Engineer: The target is an SRPBCC family protein from Catellatospora.

Target sequence: MAVAHLAHSWHVDSAPETVFAHLTAPENYIGLSPLIVAVRDVRPGTGERGEPVTDYVAVERFRFLKVLHWDNLIRVRMRVVAPGTALRQSVVSPGGVRLEWTVRLTPDGAGATIDDQMEITMAAPMRGFVTGQARSVQLHRAAELTRRMAR

Starting minibinder: SPLDRFSPEEQRLYRRIARLGMRNAEAFHEHLGEDPSPERLRSPALFFGFLAAHQETGDSERFYEFSQAQ

In silico complex, binder last:
Amino acid sequence: MAVAHLAHSWHVDSAPETVFAHLTAPENYIGLSPLIVAVRDVRPGTGERGEPVTDYVAVERFRFLKVLHWDNLIRVRMRVVAPGTALRQSVVSPGGVRLEWTVRLTPDGAGATIDDQMEITMAAPMRGFVTGQARSVQLHRAAELTRRMAR
Amino acid sequence: SPLDRFSPEEQRLYRRIARLGMRNAEAFHEHLGEDPSPERLRSPALFFGFLAAHQETGDSERFYEFSQAQ
């Protein structure tokens, strides 16, 4: 098994509370993560340490040519690490990929600095492809969230 | 042979899945306007092979064992 770490930090023009509320609603990942086309089976709950937890299924769509596609169902557990300021999402993909995605929000003027950290576990021969796709998703997500958070 | 733990039917199945993984890797990169070398296609081909094995059999780990035994 191989492990990769990806980090990205940037500014958005909305307060941390606004960003956090947006990121804790699973349906908002549709179009935010470029492969996610649907969200299903949303189940709110509580973690082992009493923290708010939301489990959901995201549908990732891989497109081939203009008309062909393949849907990959991923299972996600979203954990509130610090209310209003930090959340962590544990992702299990049937393609043998596991991902721990952590977001931390810091006040930055009237807006926020967003720190996006991903830890990816995968079979070593897949590392190049999986890491490349994950970085593309990370950067796309940052740009789209910035657009959504613009005042 | 390291393949002896796989029946002839399993070997045929997993070779077909591996070919599908490679075709999907090629098609995926063509959709993106990319033309990666055969060496660079191995990673996405395995990834799409895992997806195909999961969808056809429910067990991508057995496909991984086969791919490592080759």

Analyst: Every structure and binding effect described here is a computational prediction, not a measurement.

Engineer: The first edit is P44A, in the binder's second helix, where proline rests against target Phe129. Is the variant likely to gain or lose affinity?

Analyst: It is predicted to gain a great deal, and becomes the template, the running best that receives further edits. Ala44 keeps the contact, while binder His29 reaches target Phe129 and binder Arg40 meets target Gly128 and Phe129. Removing the rigid proline may let the helix settle more closely.

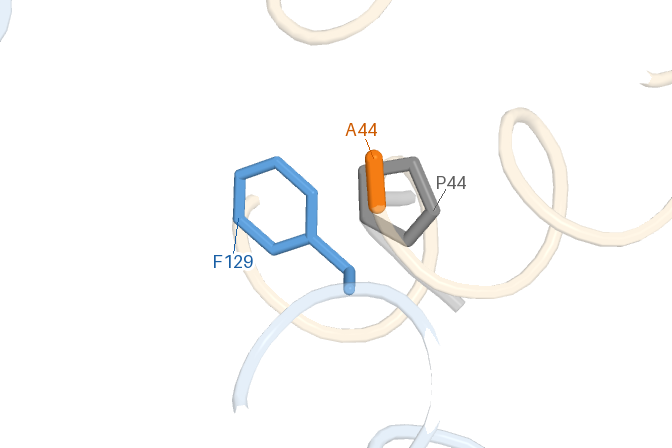
P44A beside target Phe129, with the old side chain gray, the new one orange and target residues blue. Here and below, any dashes link polar atoms that lie close in one sampled model; the description keeps to bonds found in a majority of the models.

Engineer: Binder Glu30, in the first helix, only grazes target Leu65. Briefly, what does E30Y do to binding?

Analyst: It has little predicted effect, so the template stays. Tyr30 finds no lasting partner, which may explain the indifference. Binder Ser43 gains a hydrogen bond to the target's Gly128 backbone, while binder His31 loses target Phe64.

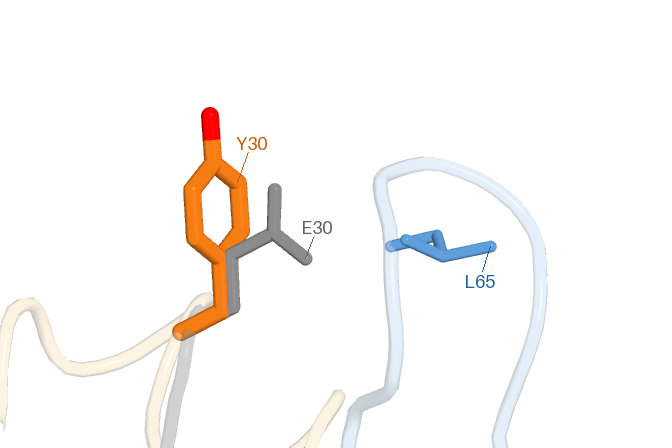
E30Y shown with target Leu65.

Engineer: In the second helix, binder Phe48 lies against target Phe62, Phe64, Trp70 and Phe129. Is F48L favourable or unfavourable?

Analyst: Strongly unfavourable in the prediction. Leu48 retains only Trp70, and binder His31 and Arg40 lose target Phe64 and Gly128, respectively. Leucine is hydrophobic, but probably lacks the reach and flat face to span this aromatic cluster.

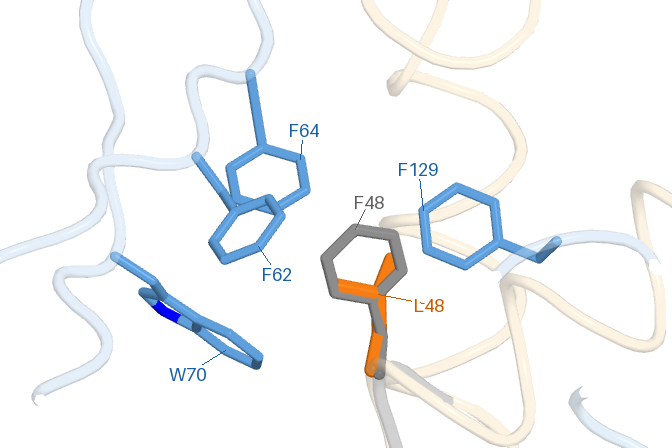
F48L among target Phe62, Phe64, Trp70 and Phe129.

Engineer: Binder Asn24, in the first helix, touches target Phe64. Relative to the template, would N24L raise or lower binding?

Analyst: It is expected to raise it, and this variant becomes the template. Leu24 keeps Phe64 and adds target Trp70. A nonpolar side chain plausibly suits those rings better than an amide, which is costly to remove from water.

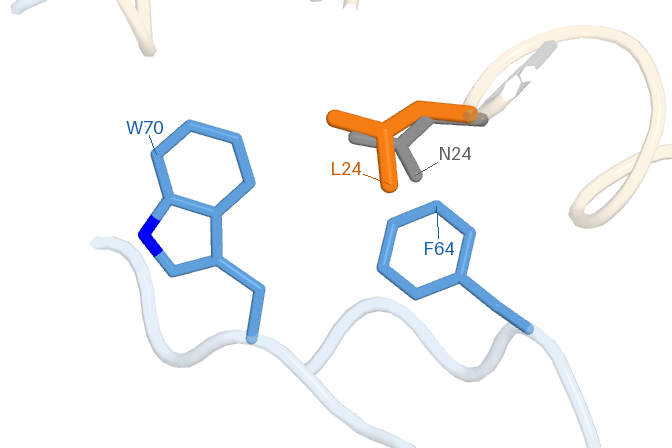
N24L beside target Phe64 and Trp70.

Engineer: H54I changes a histidine late in the binder's second helix that leans on target Pro94. Is affinity likely to rise or fall?

Analyst: It is predicted to fall sharply, and the binder cannot be placed reliably on the target. Perhaps a flat ring fits against proline where branched isoleucine cannot, but there are no dependable contacts to confirm that.

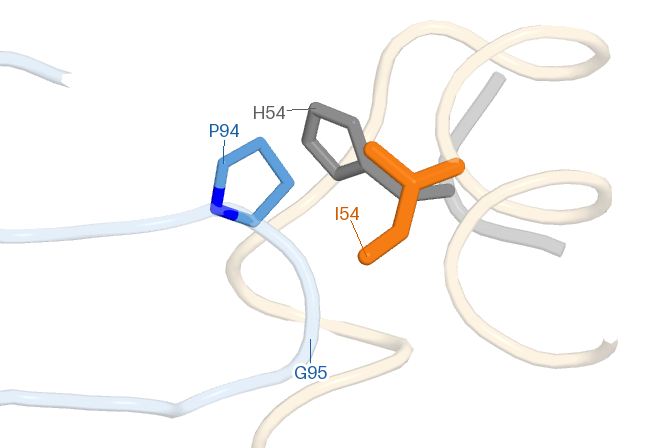
H54I near target Pro94 and Gly95.

Engineer: Binder Ser43, in the second helix, hydrogen-bonds to the backbone of target Pro125, Met126 and Phe129, and nestles against the latter two. What does S43L do?

Analyst: It severely impairs predicted binding, leaving no trustworthy bound arrangement. Leucine lacks serine's hydroxyl and brings a forked side chain close to the target's backbone. An awkward fit is one possible cause.

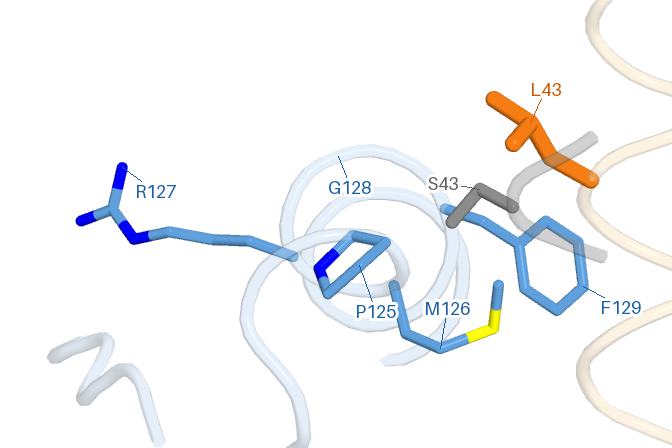
S43L alongside target residues Pro125 through Phe129.

Engineer: Back at binder Ala44, which touches target Phe129, is A44L favourable or unfavourable?

Analyst: Highly unfavourable as modelled, with no convincing complex. The space beside Phe129 probably accommodates a methyl group much more easily than a leucine, and the template keeps alanine.

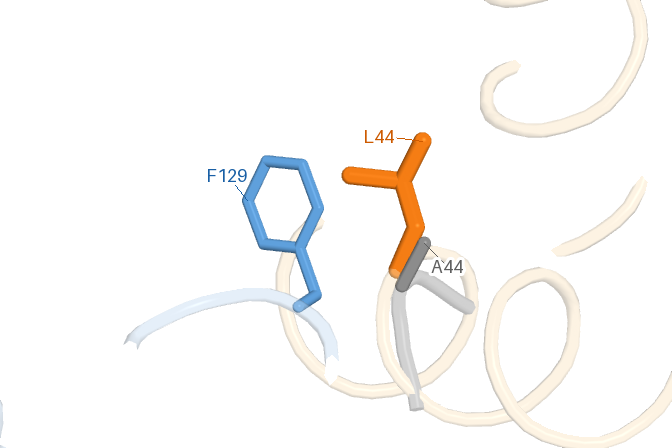
A44L beside target Phe129.

Engineer: Binder Phe50, in the second helix, contacts target Gly95 and Met126. Would F50Y raise or lower binding?

Analyst: Neither; predicted binding is about the same, and the edit is not kept. Tyr50 touches the same residues, so the added hydroxyl seems to be accommodated without contributing much.

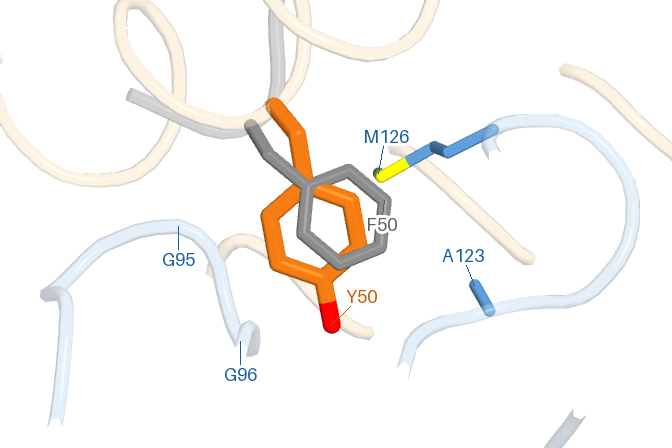
F50Y with target Gly95, Gly96, Ala123 and Met126.

Engineer: Now take S43M with F50M, replacing the binder's backbone-bonding serine and its ring beside target Gly95 and Met126. Is a gain or loss of affinity likely?

Analyst: Likely neither; computed affinity holds, and the template stays. Met43 gives up the hydrogen bonds but touches target Met126 and Gly128, while Met50 keeps the ring's partners. Binder Phe28 loses target Phe62, and binder Arg40 loses Gly128. The serine's bonds thus look dispensable here, and flexible methionine may fit where leucine does not.

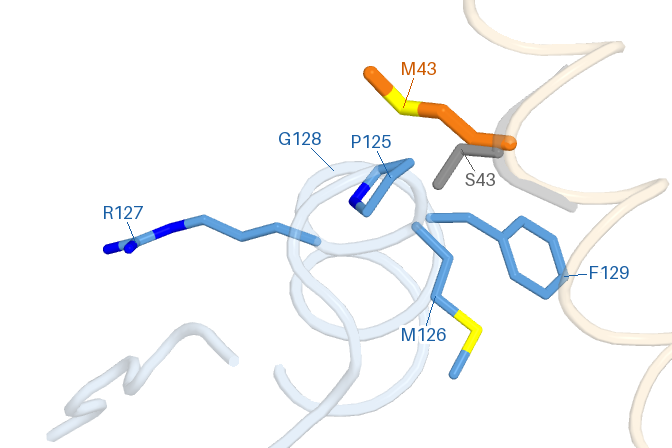
S43M alongside target residues Pro125 through Phe129.

Engineer: Binder Phe28, in the first helix, meets target Phe62, Phe64, Phe129 and Gln133. Binder Leu51, in the second, meets target Trp70, Asn72 and Pro94. How do F28L and L51R together affect binding?

Analyst: They greatly impair it in the prediction. Leu28 holds only Phe64 and Phe129. Arg51 keeps Trp70 and hydrogen-bonds to Asn72 but loses Pro94, and binder His29 leaves target Phe129. The new bond apparently cannot offset the thinner packing, though neither edit can be blamed alone.

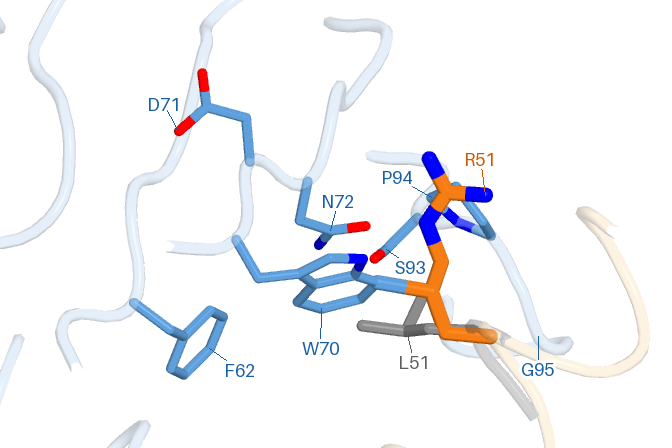
L51R among target residues including Trp70, Asn72 and Pro94.

Engineer: Is A44T, at the binder alanine facing target Phe129, favourable or unfavourable?

Analyst: Unfavourable, by the prediction. Thr44 still touches Phe129, but binder His29 no longer does. The penalty is milder than with leucine, consistent with a tight space, and threonine is also less suited to a helix than alanine.

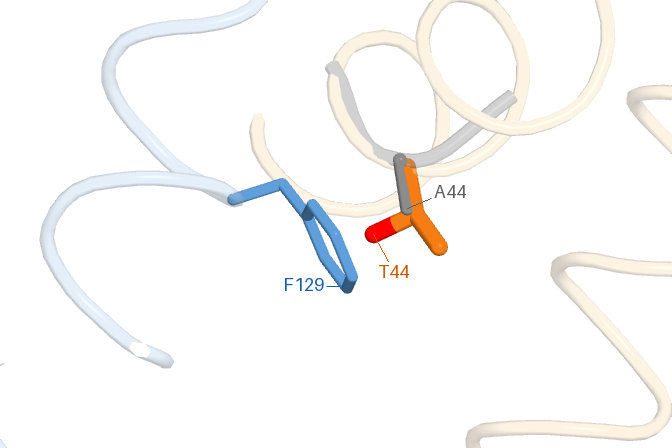
A44T beside target Phe129.

Engineer: Binder Phe48 contacts target Phe62, Phe64 and Phe129, while binder Phe50 contacts target Gly95 and Met126. Would F48V with F50M raise or lower binding?

Analyst: The pair is expected to lower it. Val48 has no stable contact, and Met50 keeps only Gly95. The first helix also changes partners: binder Phe28, His29 and His31 lose target Gln133, Phe129 and Arg63, respectively. His31 now touches and hydrogen-bonds to Gln133, and binder Leu32 reaches Phe129. Given F48L, the missing ring at 48 is a plausible cause, although this pair does not isolate it.

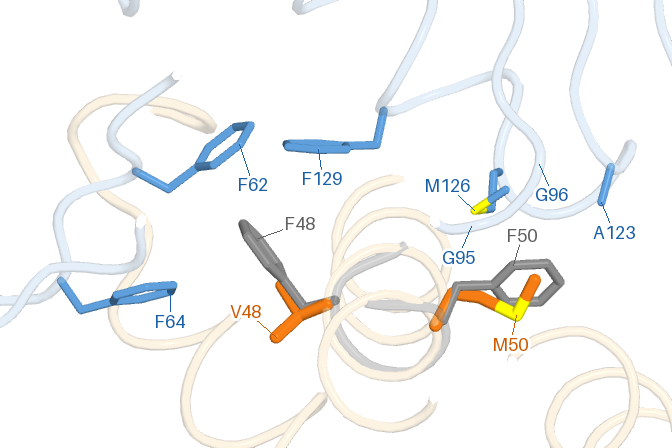
F48V and F50M with target residues including Phe62, Phe64, Gly95, Met126 and Phe129.

Engineer: Consider F28Y with F50R. The first ring sits among target Phe62, Phe64, Phe129 and Gln133, the second against target Gly95 and Met126. Is the variant likely to gain or lose affinity?

Analyst: It is predicted to gain, and both edits enter the template. Each position keeps its partners and adds a hydrogen bond, Tyr28 to Gln133 and Arg50 to the Gly95 backbone, although binder Leu51 loses target Trp70. Adding polar bonds while preserving most packing may explain the gain, but the credit cannot be divided.

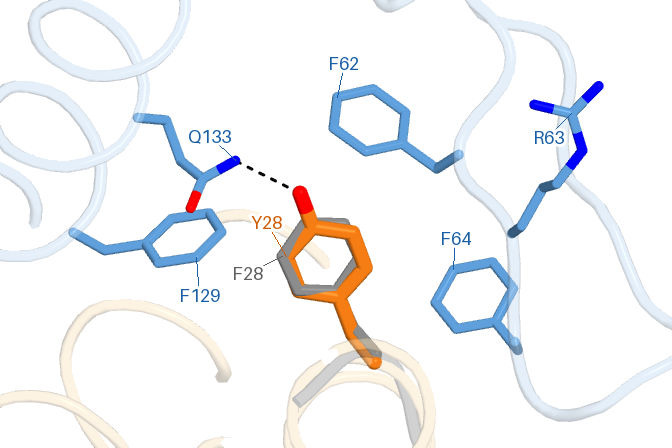
F28Y among target Phe62, Arg63, Phe64, Phe129 and Gln133.

Engineer: Binder Arg50 now bonds to target Gly95 and touches target Met126, and binder His54 rests on target Pro94. Briefly, what about R50Y with H54Y?

Analyst: They impair modelled binding. Both tyrosines preserve the packing, but the Gly95 hydrogen bond disappears, and binder Leu51 trades target Asn72 for Trp70. The larger ring at 54 or the change at 50 could be responsible; the contacts do not settle it.

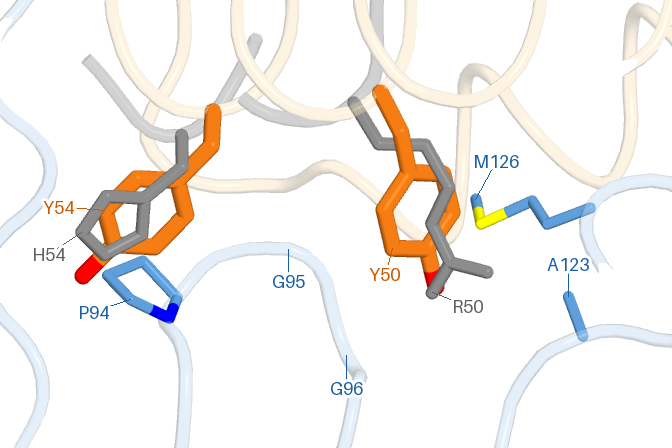
R50Y and H54Y near target residues including Pro94, Gly95 and Met126.

Engineer: Binder Tyr28 lies against target Phe62, Phe64 and Phe129 and bonds to target Gln133. Binder Tyr64, in the third helix, touches target Ala123. Is Y28E with Y64R favourable or unfavourable?

Analyst: Very unfavourable, as computed. Glu28 retains only Phe64 and Arg64 just brushes Ala123, though binder Leu51 regains target Trp70. A charge in place of a ring within an aromatic patch is probably costly, but the edit at 64 may also contribute.

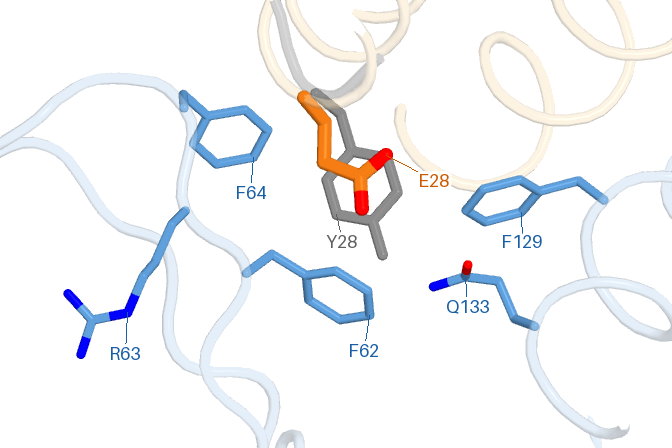
Y28E among target Phe62, Arg63, Phe64, Phe129 and Gln133.

Engineer: R50M alone replaces the binder arginine that bonds to target Gly95 and lies against target Met126. Would it raise or lower binding?

Analyst: Neither; binding is expected to stay roughly level, and the template keeps arginine. Met50 touches only Gly95, without the hydrogen bond. That suggests the bond matters little, and points indirectly to Tyr28 in the earlier paired gain.

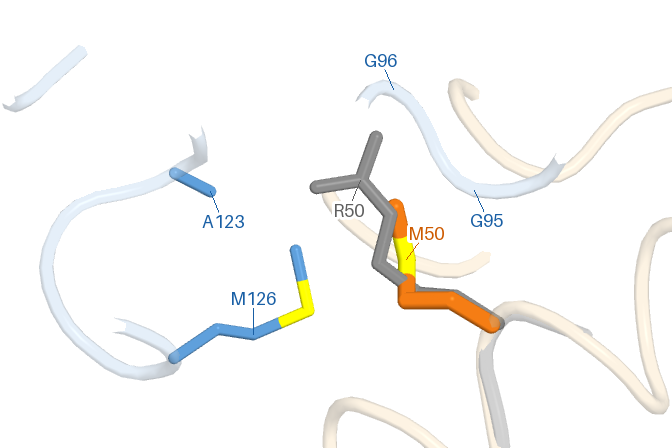
R50M with target Gly95, Gly96, Ala123 and Met126.

Engineer: Binder Leu24 touches target Phe64 and Trp70. Binder Phe47, in the second helix, is surrounded by target Phe62, Val97, Met126, Phe129 and Val130. Is L24Y with F47V likely to gain or lose affinity?

Analyst: A large loss is predicted, and the binder's position becomes uncertain. Valine may leave the hydrophobic pocket underfilled, or tyrosine may crowd its neighbours. Their effects cannot be separated.

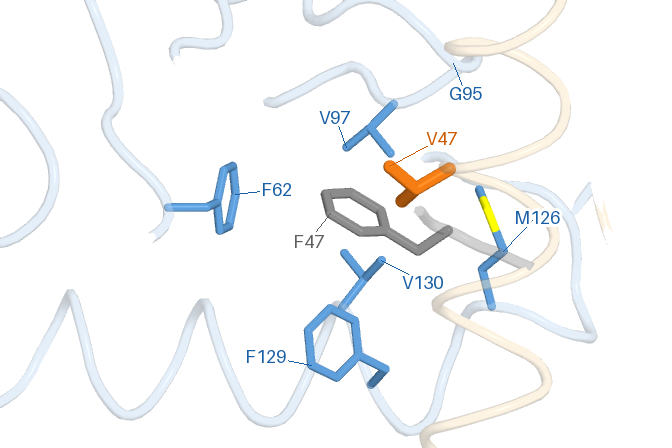
F47V, with the variant laid onto the earlier design's pose, among target Phe62, Gly95, Val97, Met126, Phe129 and Val130.

Engineer: Binder Ala27, in the first helix, touches target Phe64. What does A27E do to binding?

Analyst: Essentially nothing in the prediction, so alanine stays. Glu27 still meets Phe64, although binder His31 loses its hydrogen bond to the target's Leu65 backbone. The carboxylate may be able to point toward water.

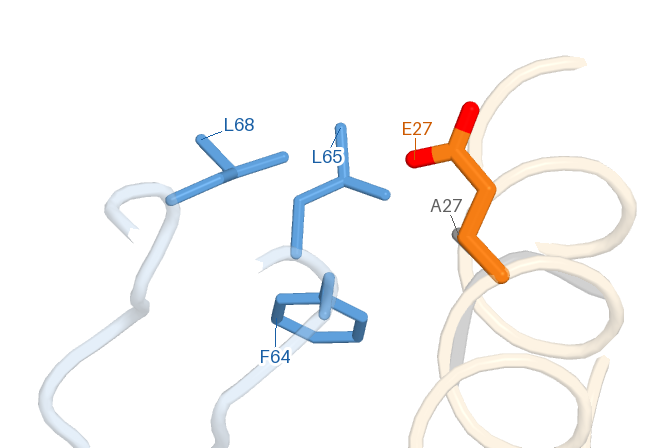
A27E near target Phe64, Leu65 and Leu68.

Engineer: On the current template, binder Ala44 still faces target Phe129. Is A44L favourable or unfavourable in this setting?

Analyst: Again it is predicted to be strongly unfavourable, with no reliable placement on the target. The edits at 28 and 50 apparently make no extra room for leucine.

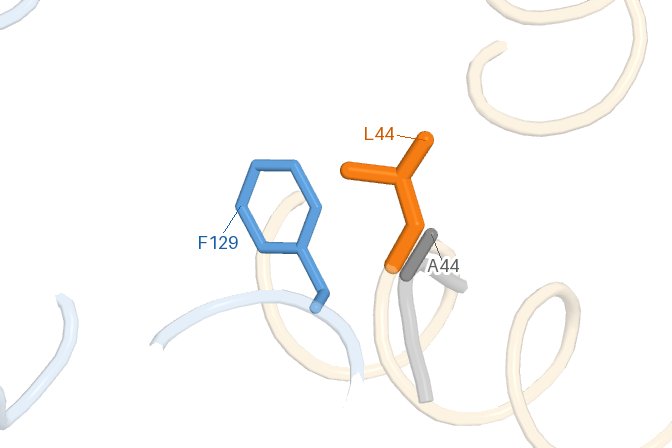
A44L shown with target Phe129.

Engineer: Which design is best overall?

Analyst: The template carrying P44A, N24L, F28Y and F50R. Its predicted binding is far better than the starting design's, and its interface is modelled with confidence.

Final sequence: SPLDRFSPEEQRLYRRIARLGMRLAEAYHEHLGEDPSPERLRSAALFFGRLAAHQETGDSERFYEFSQAQ

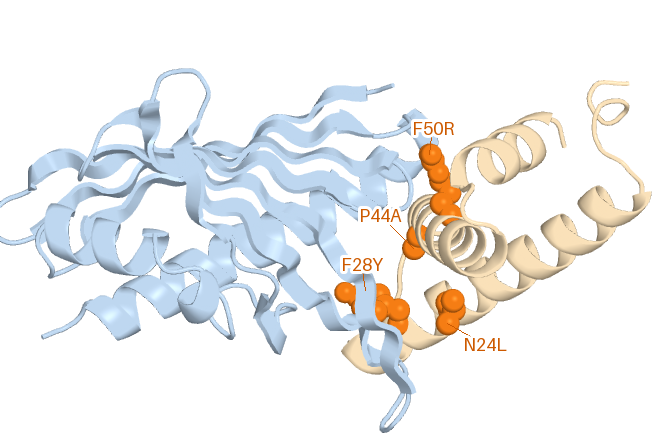
The whole final complex, with the target pale blue, the binder pale orange and side chains that differ from the start as orange spheres.

Engineer: What does this target want from a binder?

Analyst: The predictions favour hydrophobic cover over target Phe62, Phe64, Trp70 and Phe129, supplied by the binder's first two helices. That means aromatic rings at binder positions 28, 47 and 48, with the clearest evidence at 48, since the others change only in pairs. Tyrosine at 28 also offers a hydrogen bond to target Gln133. Around this core, they favour leucine at 24, a small alanine at 44 and histidine at 54.

Binder positions 27, 30 and 50 look tolerant, and 43 takes serine or, alongside F50M, methionine. The predictions argue against shrinking or charging the core rings, putting proline or extra bulk at 44, and placing leucine at 43 or isoleucine at 54. Overall, they appear to reward a close fit more than any single hydrogen bond.